Editing a nanobody against a Nocardiopsis VRR-NUC protein

The target is a VRR-NUC domain-containing protein from Nocardiopsis, or possibly one domain of it: MTIADRAAPATETGTIENEIEAYLLESCRAVGFLCWKFTSPGRAGVPDRVVIAPQATVFVEVKRPGGRLRPLQEAVKAKMLRAGAAVYVVDSRSAVDALIAELAAD

The starting nanobody, numbered sequentially along its chain, is: QVQLQESGGGLVQAGGSLRLSCAASGRTEGLKRMGWFRQAPGKEREFVAAVIWERGKTYNADSVKGRFTISRDNAKNTVSLQMNSLKPEDTAVYYCAAREFGTSFGTSDVYWGQGTQVTVSS

Predicted starting complex, target first:
């Protein structure tokens, strides 16, 4: 059996999620929004990205198609929402298109 | 807890118009975004248009900008999609979607209608 047979499932899942994140980055760049990696040292489960647009700054978590937030990510999202932040979850190119259109609206 | 019902789909010739309607019922007080997605056979569901409920602002996908207009009726928890200058590539099942605070469309946190067929013939 080939080397490819040993690694395929995990690699394919990560590649799909990475493609959606790349599309988010490209879509933001095309309209002049910043899309920076977001981290909070010492706190796991924060959203992957912060998107900065003229009318709003929002947090964005990227998931593979049909992907659900893990319990820690849900808890962090809920905490951020209670504090007044906007937290978006995108799991498809269509979800990204909807987000960009919303942020571009005046 | 929230149910969405679409209406107004049908068959229309290219260049024609249709108006879709979606009514929300149940525990609707928390809904903050409502809109439309569509899915053609063998393709992924794609965003069409939505309303930011609290401000009444609307936004559209680039592919339908200038042709489709979304509007809301506050009194009836209803959004409508006026579709003008229809093209064969607009043929799809159109789904109403609604979402609570702090999120965009695209995951399990979205309420979906059952869909209404729109067919545009040449």
């Amino acid at each position: 059996m080939t080397i490819a047979d040993r690694a395929a499932p995990a690699t394919e899942t990560g590649t799909i999620e990475n493609e959606i994140e790349a599309y988010l980055l490209e879509s933001c760049r095309a309209v002049g929004f910043l899309c920076w990696k977001f981290t909070s040292p010492g706190r796991a489960g924060v959203p992957d990205r912060v998107v900065i647009a003229p009318q709003a700054t929002v947090f964005v978590e990227v998931k593979r198609p049909g992907g659900r937030l893990r319990p820690l990510q849900e808890a962090v999202k809920a905490k951020m929402l209670r504090a007044g932040a906007a937290v978006y979850v995108v799991d498809s190119r269509s979800a990204v298109d909807a987000l960009i259109a919303e942020l571009a609206a005046d | 807890q929230v149910q969405l019902q679409e209406s107004g789909g049908g068959l229309v010739q290219a260049g024609g118009s249709l108006r879709l309607s979606c009514a929300a019922s149940g525990r609707t007080e928390g809904l903050k975004r409502m809109g439309w997605f569509r899915q053609a056979p063998g393709k992924e569901r794609e965003f069409v248009a939505a309303v930011i409920w609290e401000r009444g602002k609307t936004y559209n996908a680039d592919s339908v900008k200038g042709r489709f207009t979304i509007s809301r009726d506050n009194a009836k928890n209803t959004v409508s999609l006026q579709m003008n200058s229809l093209k064969p590539e607009d043929t799809a099942v159109y789904y109403c979607a609604a979402r609570e605070f702090g999120t965009s469309f695209g995951t399990s946190d979205v309420y979906w209608g059952q869909g209404t067929q729109v067919t545009v013939s040449s």

Every structure and binding effect described here is a computed prediction rather than a measurement.

What happens with the binder edits R33M, G106R and D109K? R33 in CDR1 forms a salt bridge with target E102, while in CDR3, G106 grazes target D91 and D109 pairs with target K77 near the like-charged E74. The combination is predicted to be strongly deleterious, and the candidate cannot be placed reliably. Removing two salt bridges is a plausible cause, though no edit is isolated.

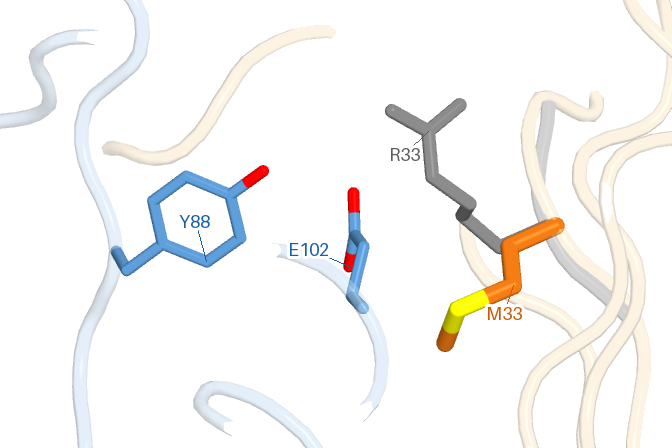
R33M is overlaid on the earlier pose near target Y88 and E102, with the old side chain gray, the new one orange and target residues blue. The close-ups each come from a single predicted structure, whose polar contacts are dashed; the text goes by what most predictions agree on, which may be fewer bonds.

How does K57D fare? This CDR2 lysine rests against the target's terminal D106 and hydrogen-bonds to its backbone. The edit is predicted to be deleterious, leaving the binding position uncertain. Aspartate cannot donate that bond and is probably repelled by the acidic end of the target.

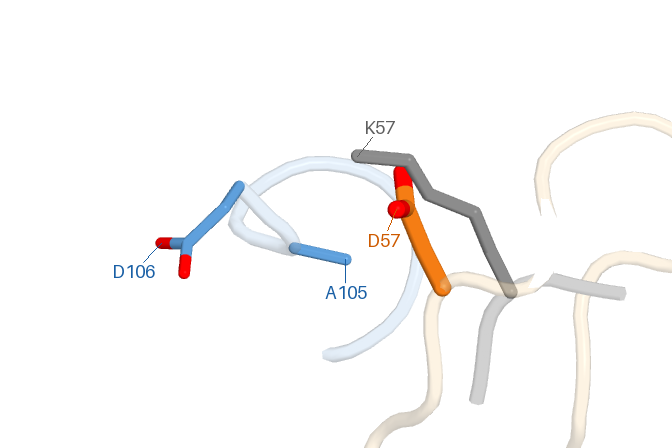
K57D is shown with target A105 and D106.

What about Y59T with T103N? Y59 in CDR2 covers target A101, E102 and A105 and hydrogen-bonds to E102, while T103 in CDR3 brushes target K77, V87 and Y88. The predicted effect is strongly deleterious, with no dependable placement. Threonine likely lacks the ring's reach along the target helix, although T103N may contribute.

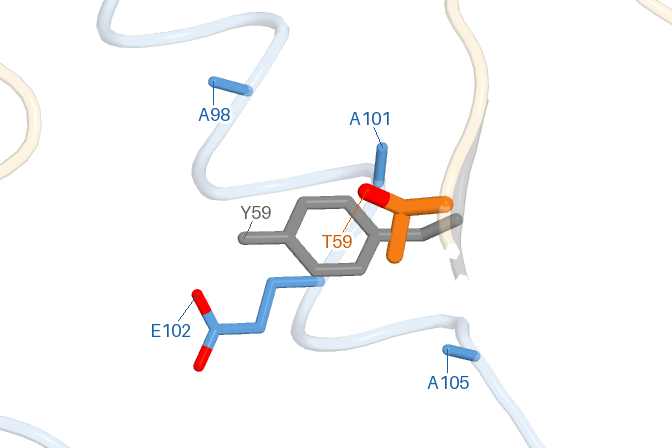
Y59T is shown with target A98, A101, E102 and A105.

Does E100D make a difference? This CDR3 glutamate has no lasting contact with the target. Shortening it is predicted to be beneficial, and this candidate becomes the current lead. D100 makes no lasting contact either, but binder K57 and T107 gain hydrogen bonds to the backbones of target A105 and G66, respectively. Binder R33 and K57 lose some packing, and framework R45 loses its bond to target S94. The benefit seems indirect, perhaps arising from the loop's shape.

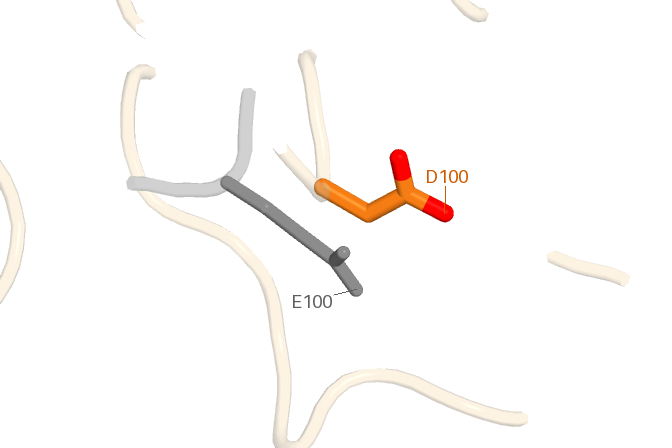
E100D is shown, with no target residue close enough to be drawn.

What follows from T103F, S104M and S108A in CDR3? In the current lead, T103 hydrogen-bonds to the backbone of target V87, both T103 and S104 lie against target Y88, and S108 skims target R68. Together the edits are predicted to be highly deleterious, and no convincing complex emerges. Two larger side chains may crowd the target strand.

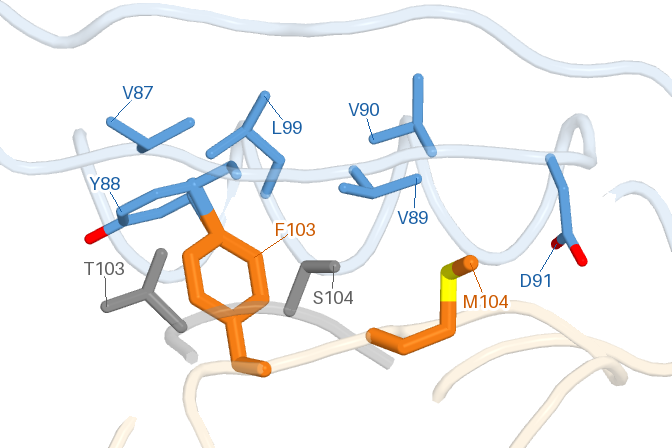
T103F and S104M are shown with target V87, Y88, V89, V90, D91 and L99.

How do R33K and T107I do together? R33 pairs with target E102, while T107 in CDR3 nestles against target D91, bonding to it and to the backbone of G66. A deleterious effect is predicted. K33 keeps the salt bridge, but I107 only grazes target V89 as the binder moves. Framework F47 loses contact with target D97 and A101, while R45 regains its bond to S94. The lost T107 bonds may matter in this setting, but R33K could also be responsible.

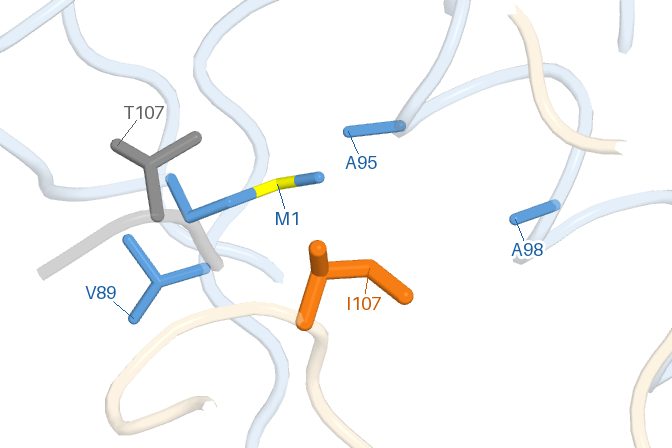
T107I is shown with target M1, V89, A95 and A98, with the old binder overlaid on the new pose.

What comes of R33Y, K57D and S108Q? Binder R33 pairs with target E102, K57 touches and bonds to target A105, and S108 brushes target R68. The set is predicted to be strongly deleterious and yields no trustworthy placement. K57D was already unfavorable alone, and removing another positive charge beside this acidic patch probably compounds the problem.

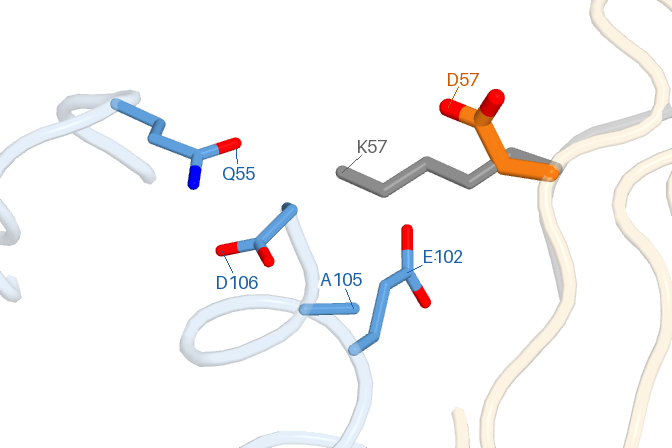
K57D is overlaid on the earlier pose near target Q55, E102, A105 and D106.

What is the effect of Y59H with S104I? Binder Y59 lies over target A101 and E102 and bonds to the latter, while S104 contacts target Y88. This pair is predicted to be very deleterious, with the complex left ill-defined. Histidine may fall short of E102, or branched isoleucine may fit poorly against the strand.

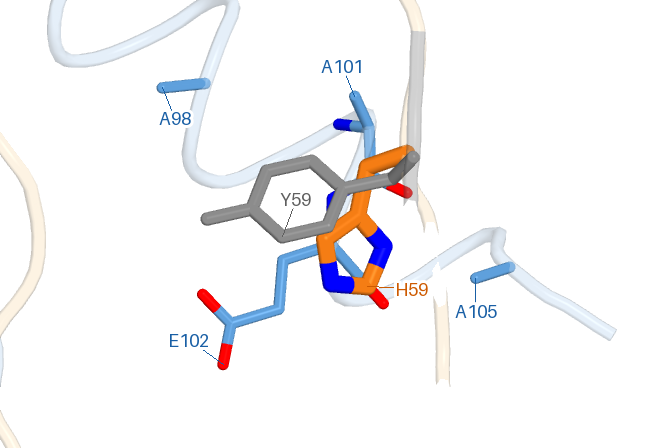
Y59H is shown with target A98, A101, E102 and A105.

Where does F105G take the design? This CDR3 phenylalanine touches target A95 and A98 only lightly. Its removal is predicted to be strongly deleterious, and the binder finds no reliable position. Such faint contacts do not explain the loss. The ring may support the loop, which glycine would leave more flexible.

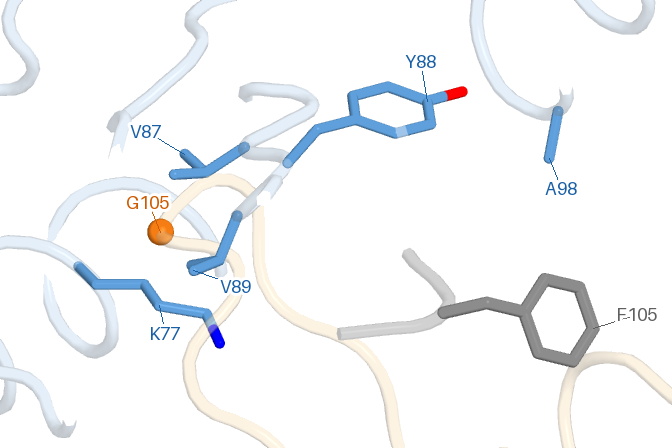
F105G is overlaid on the earlier pose near target K77, V87, Y88, V89 and A98.

How about T103I with G106W? Binder T103 bonds to the backbone of target V87 and meets Y88, while G106 skims target V89 and D91. The prediction is again strongly deleterious, without a credible arrangement of the two proteins. Tryptophan may need more room than the glycine's position offers, though the isoleucine could also interfere.

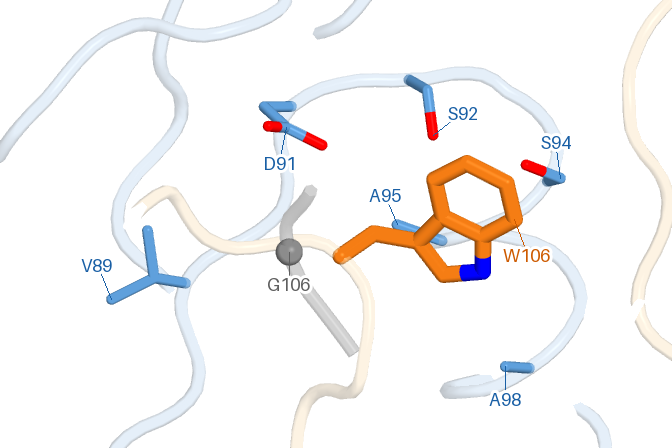
G106W is shown with target V89, D91, S92, S94, A95 and A98.

What does T103G do alone? It removes the threonine that bonds to target V87 and leans on Y88. The edit is predicted to be neutral, so the current lead stays. G103 only brushes those residues, while binder S108 gains a backbone hydrogen bond to target D91. The threonine appears dispensable, perhaps because the new bond compensates.

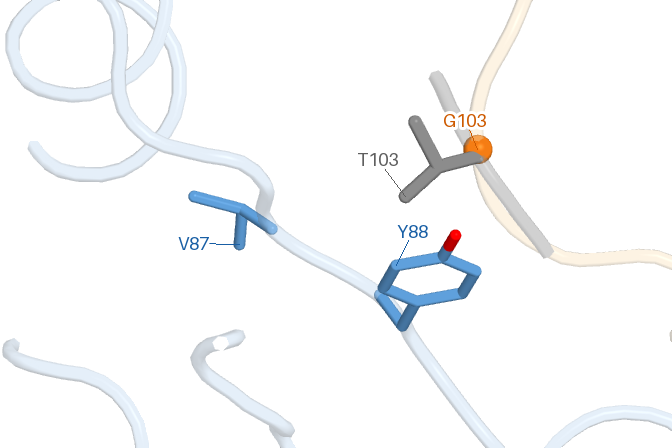
T103G is shown with target V87 and Y88.

What if T103G comes with T107I and V110A? In CDR3, T103 contacts target V87 and Y88, T107 bonds to target G66 and D91, and V110 makes no persistent contact. The trio is predicted to be strongly beneficial and is carried forward as the current lead. The binder repositions, with G103 and A110 making no regular contact and I107 keeping a backbone bond to target D91. Binder S108 gains its own backbone bond to D91, and K57 touches and bonds to target D106 again. Since T103G was neutral alone and T107I appeared in an unfavorable pair, the gain may depend on the combination, or on V110A, which is never tried alone.

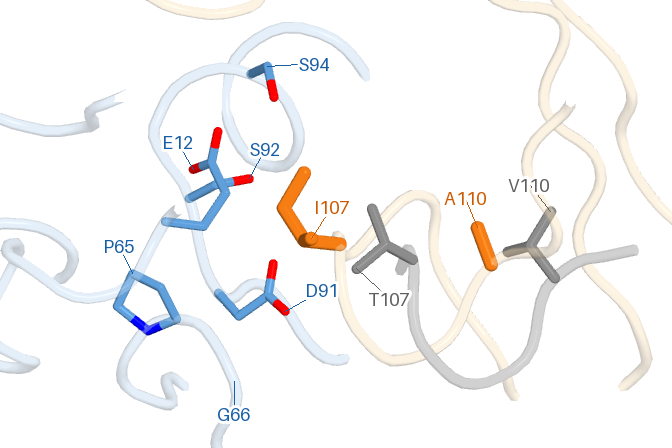
T107I and V110A are shown with target E12, P65, G66, D91, S92 and S94.

How does G102L compare? This CDR3 glycine hydrogen-bonds through its backbone to target K77. Leucine here is predicted to be deleterious. The bond disappears, leaving only glancing contacts with target K77, L81 and V87. A side chain probably hinders the close approach or backbone bend that glycine allows.

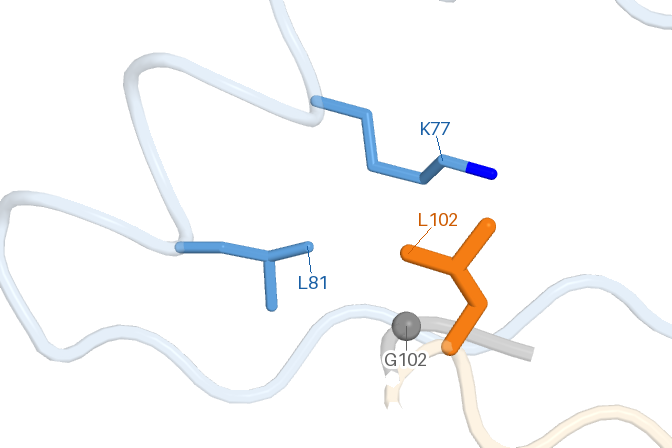
G102L is shown with target K77 and L81.

What results from Y59L, S108K and D109S? Binder Y59 covers target A101 and bonds to E102, S108 now bonds to target D91, and D109 grazes target V89. These edits are predicted to be highly deleterious, and the binding position becomes uncertain. Losing the hydroxyls at 59 and 108 could weaken two separate anchors, though their shares are unknown.

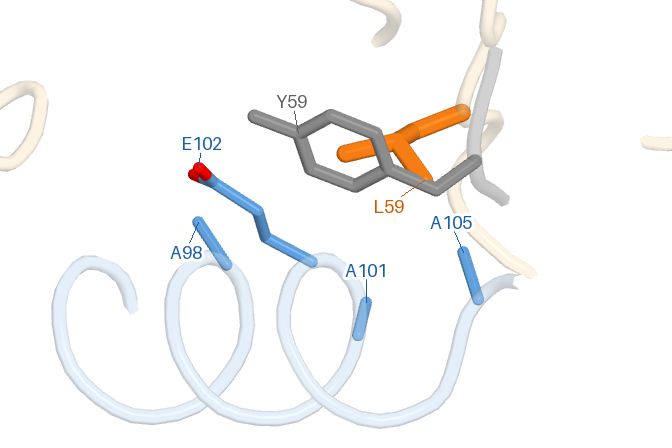
Y59L is shown with target A98, A101, E102 and A105.

What do F101I and S104R bring? In CDR3, F101 rests on target L81, while S104 sits against target V89 and bonds to its backbone. The predicted result is strongly deleterious. In a displaced complex, I101 scarcely reaches L81 and R104 lies against target Y88 without the V89 bond. Binder S108 loses one bond to target D91 and gains one to the backbone of G67. Arginine may be too long for serine's close fit, and the weaker L81 contact may add to the cost.

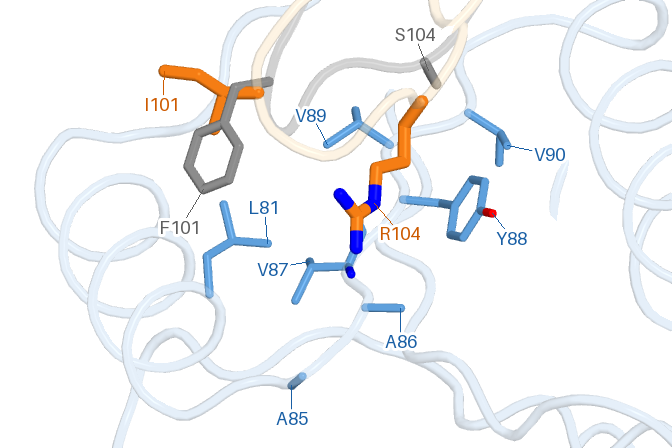
S104R and F101I are shown with target L81, A85, A86, V87, Y88, V89 and V90.

What happens with R33N and R99D? Binder R33 pairs with target E102, and R99 in CDR3 lies against target Y88. Together they are predicted to be strongly deleterious. N33 hardly reaches E102, D99 loses Y88, and the binder slips, shedding bonds from K57 to target D106 and from S108 to target D91. The broken salt bridge and a more negative binder face are likely contributors.

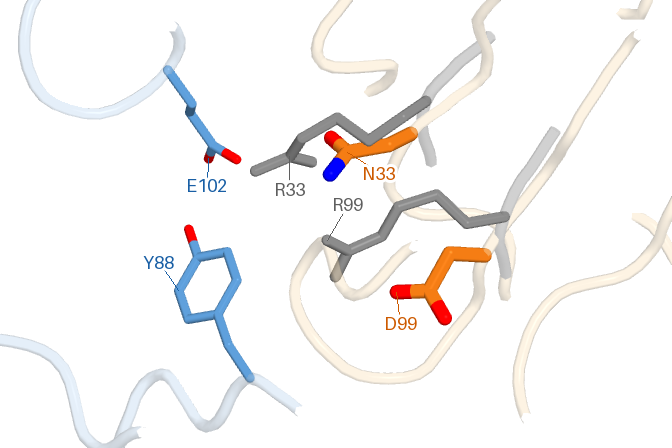
R33N and R99D are shown with target Y88 and E102.

How do R99V and A110S fare? Binder R99 contacts target Y88, while A110 has no stable partner on the target. The pair is predicted to be beneficial and becomes the current lead. Neither new residue makes a lasting contact, but binder R33 now lies against target Y88. Binder K57 loses target D106, and F101 loses its packing against target L81. The smaller valine may make room for R33, although A110S cannot be ruled out.

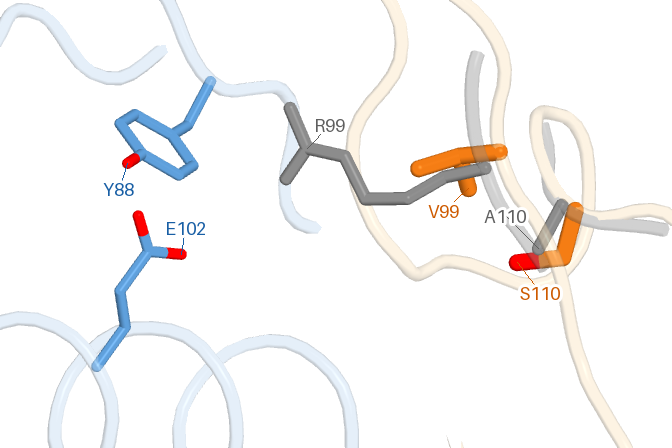
R99V and A110S are shown with target Y88 and E102.

This last candidate is the best overall, with a confidently modelled interface and far better predicted binding than the start. It carries R99V, E100D, T103G, T107I and V110S, all in CDR3: QVQLQESGGGLVQAGGSLRLSCAASGRTEGLKRMGWFRQAPGKEREFVAAVIWERGKTYNADSVKGRFTISRDNAKNTVSLQMNSLKPEDTAVYYCAAVDFGGSFGISDSYWGQGTQVTVSS

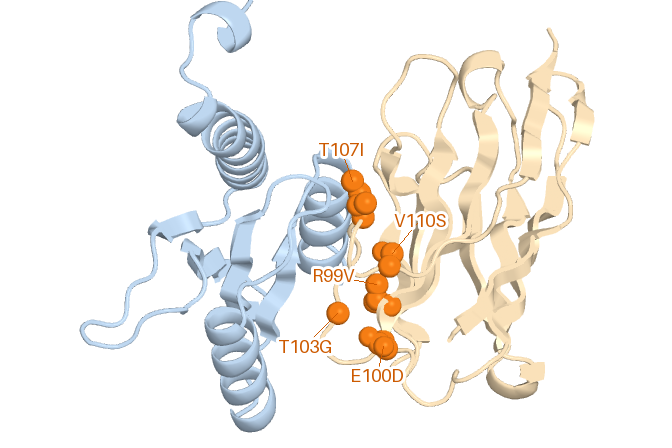
The final complex is shown with the target pale blue, the binder pale orange and side chains that differ from the start as orange spheres.

Along the target's last helix and tail, the predictions favor long basic and aromatic side chains. Binder R33 pairs with target E102 and bonds to nearby Y88, Y59 covers A101 and bonds to E102, and K57 bonds to the backbones of E102 and A105. Hydrophobic binder residues complete this face, with F37 on target S94, F47 across D97, A98 and A101, I52 on E102 and F105 on A98.

Along the target's strand and adjoining loops, they favor mostly small residues and hydrogen bonds involving the backbone. Binder G102 bonds to helical target K77, S104 to V89, and S108 to G67 and D91, while I107 rests against P65 and D91 and bonds to the latter. Smaller residues at binder 99, 100, 103 and 110 suit the best design despite making no lasting contact.

The clearest edits to avoid are an acid at binder 57, leucine at 102 and glycine at 105, each predicted to be deleterious alone. Replacing R33 or Y59, or adding bulk at 103, 104, 106 or 108, is also disfavored, although that evidence comes only from combined edits.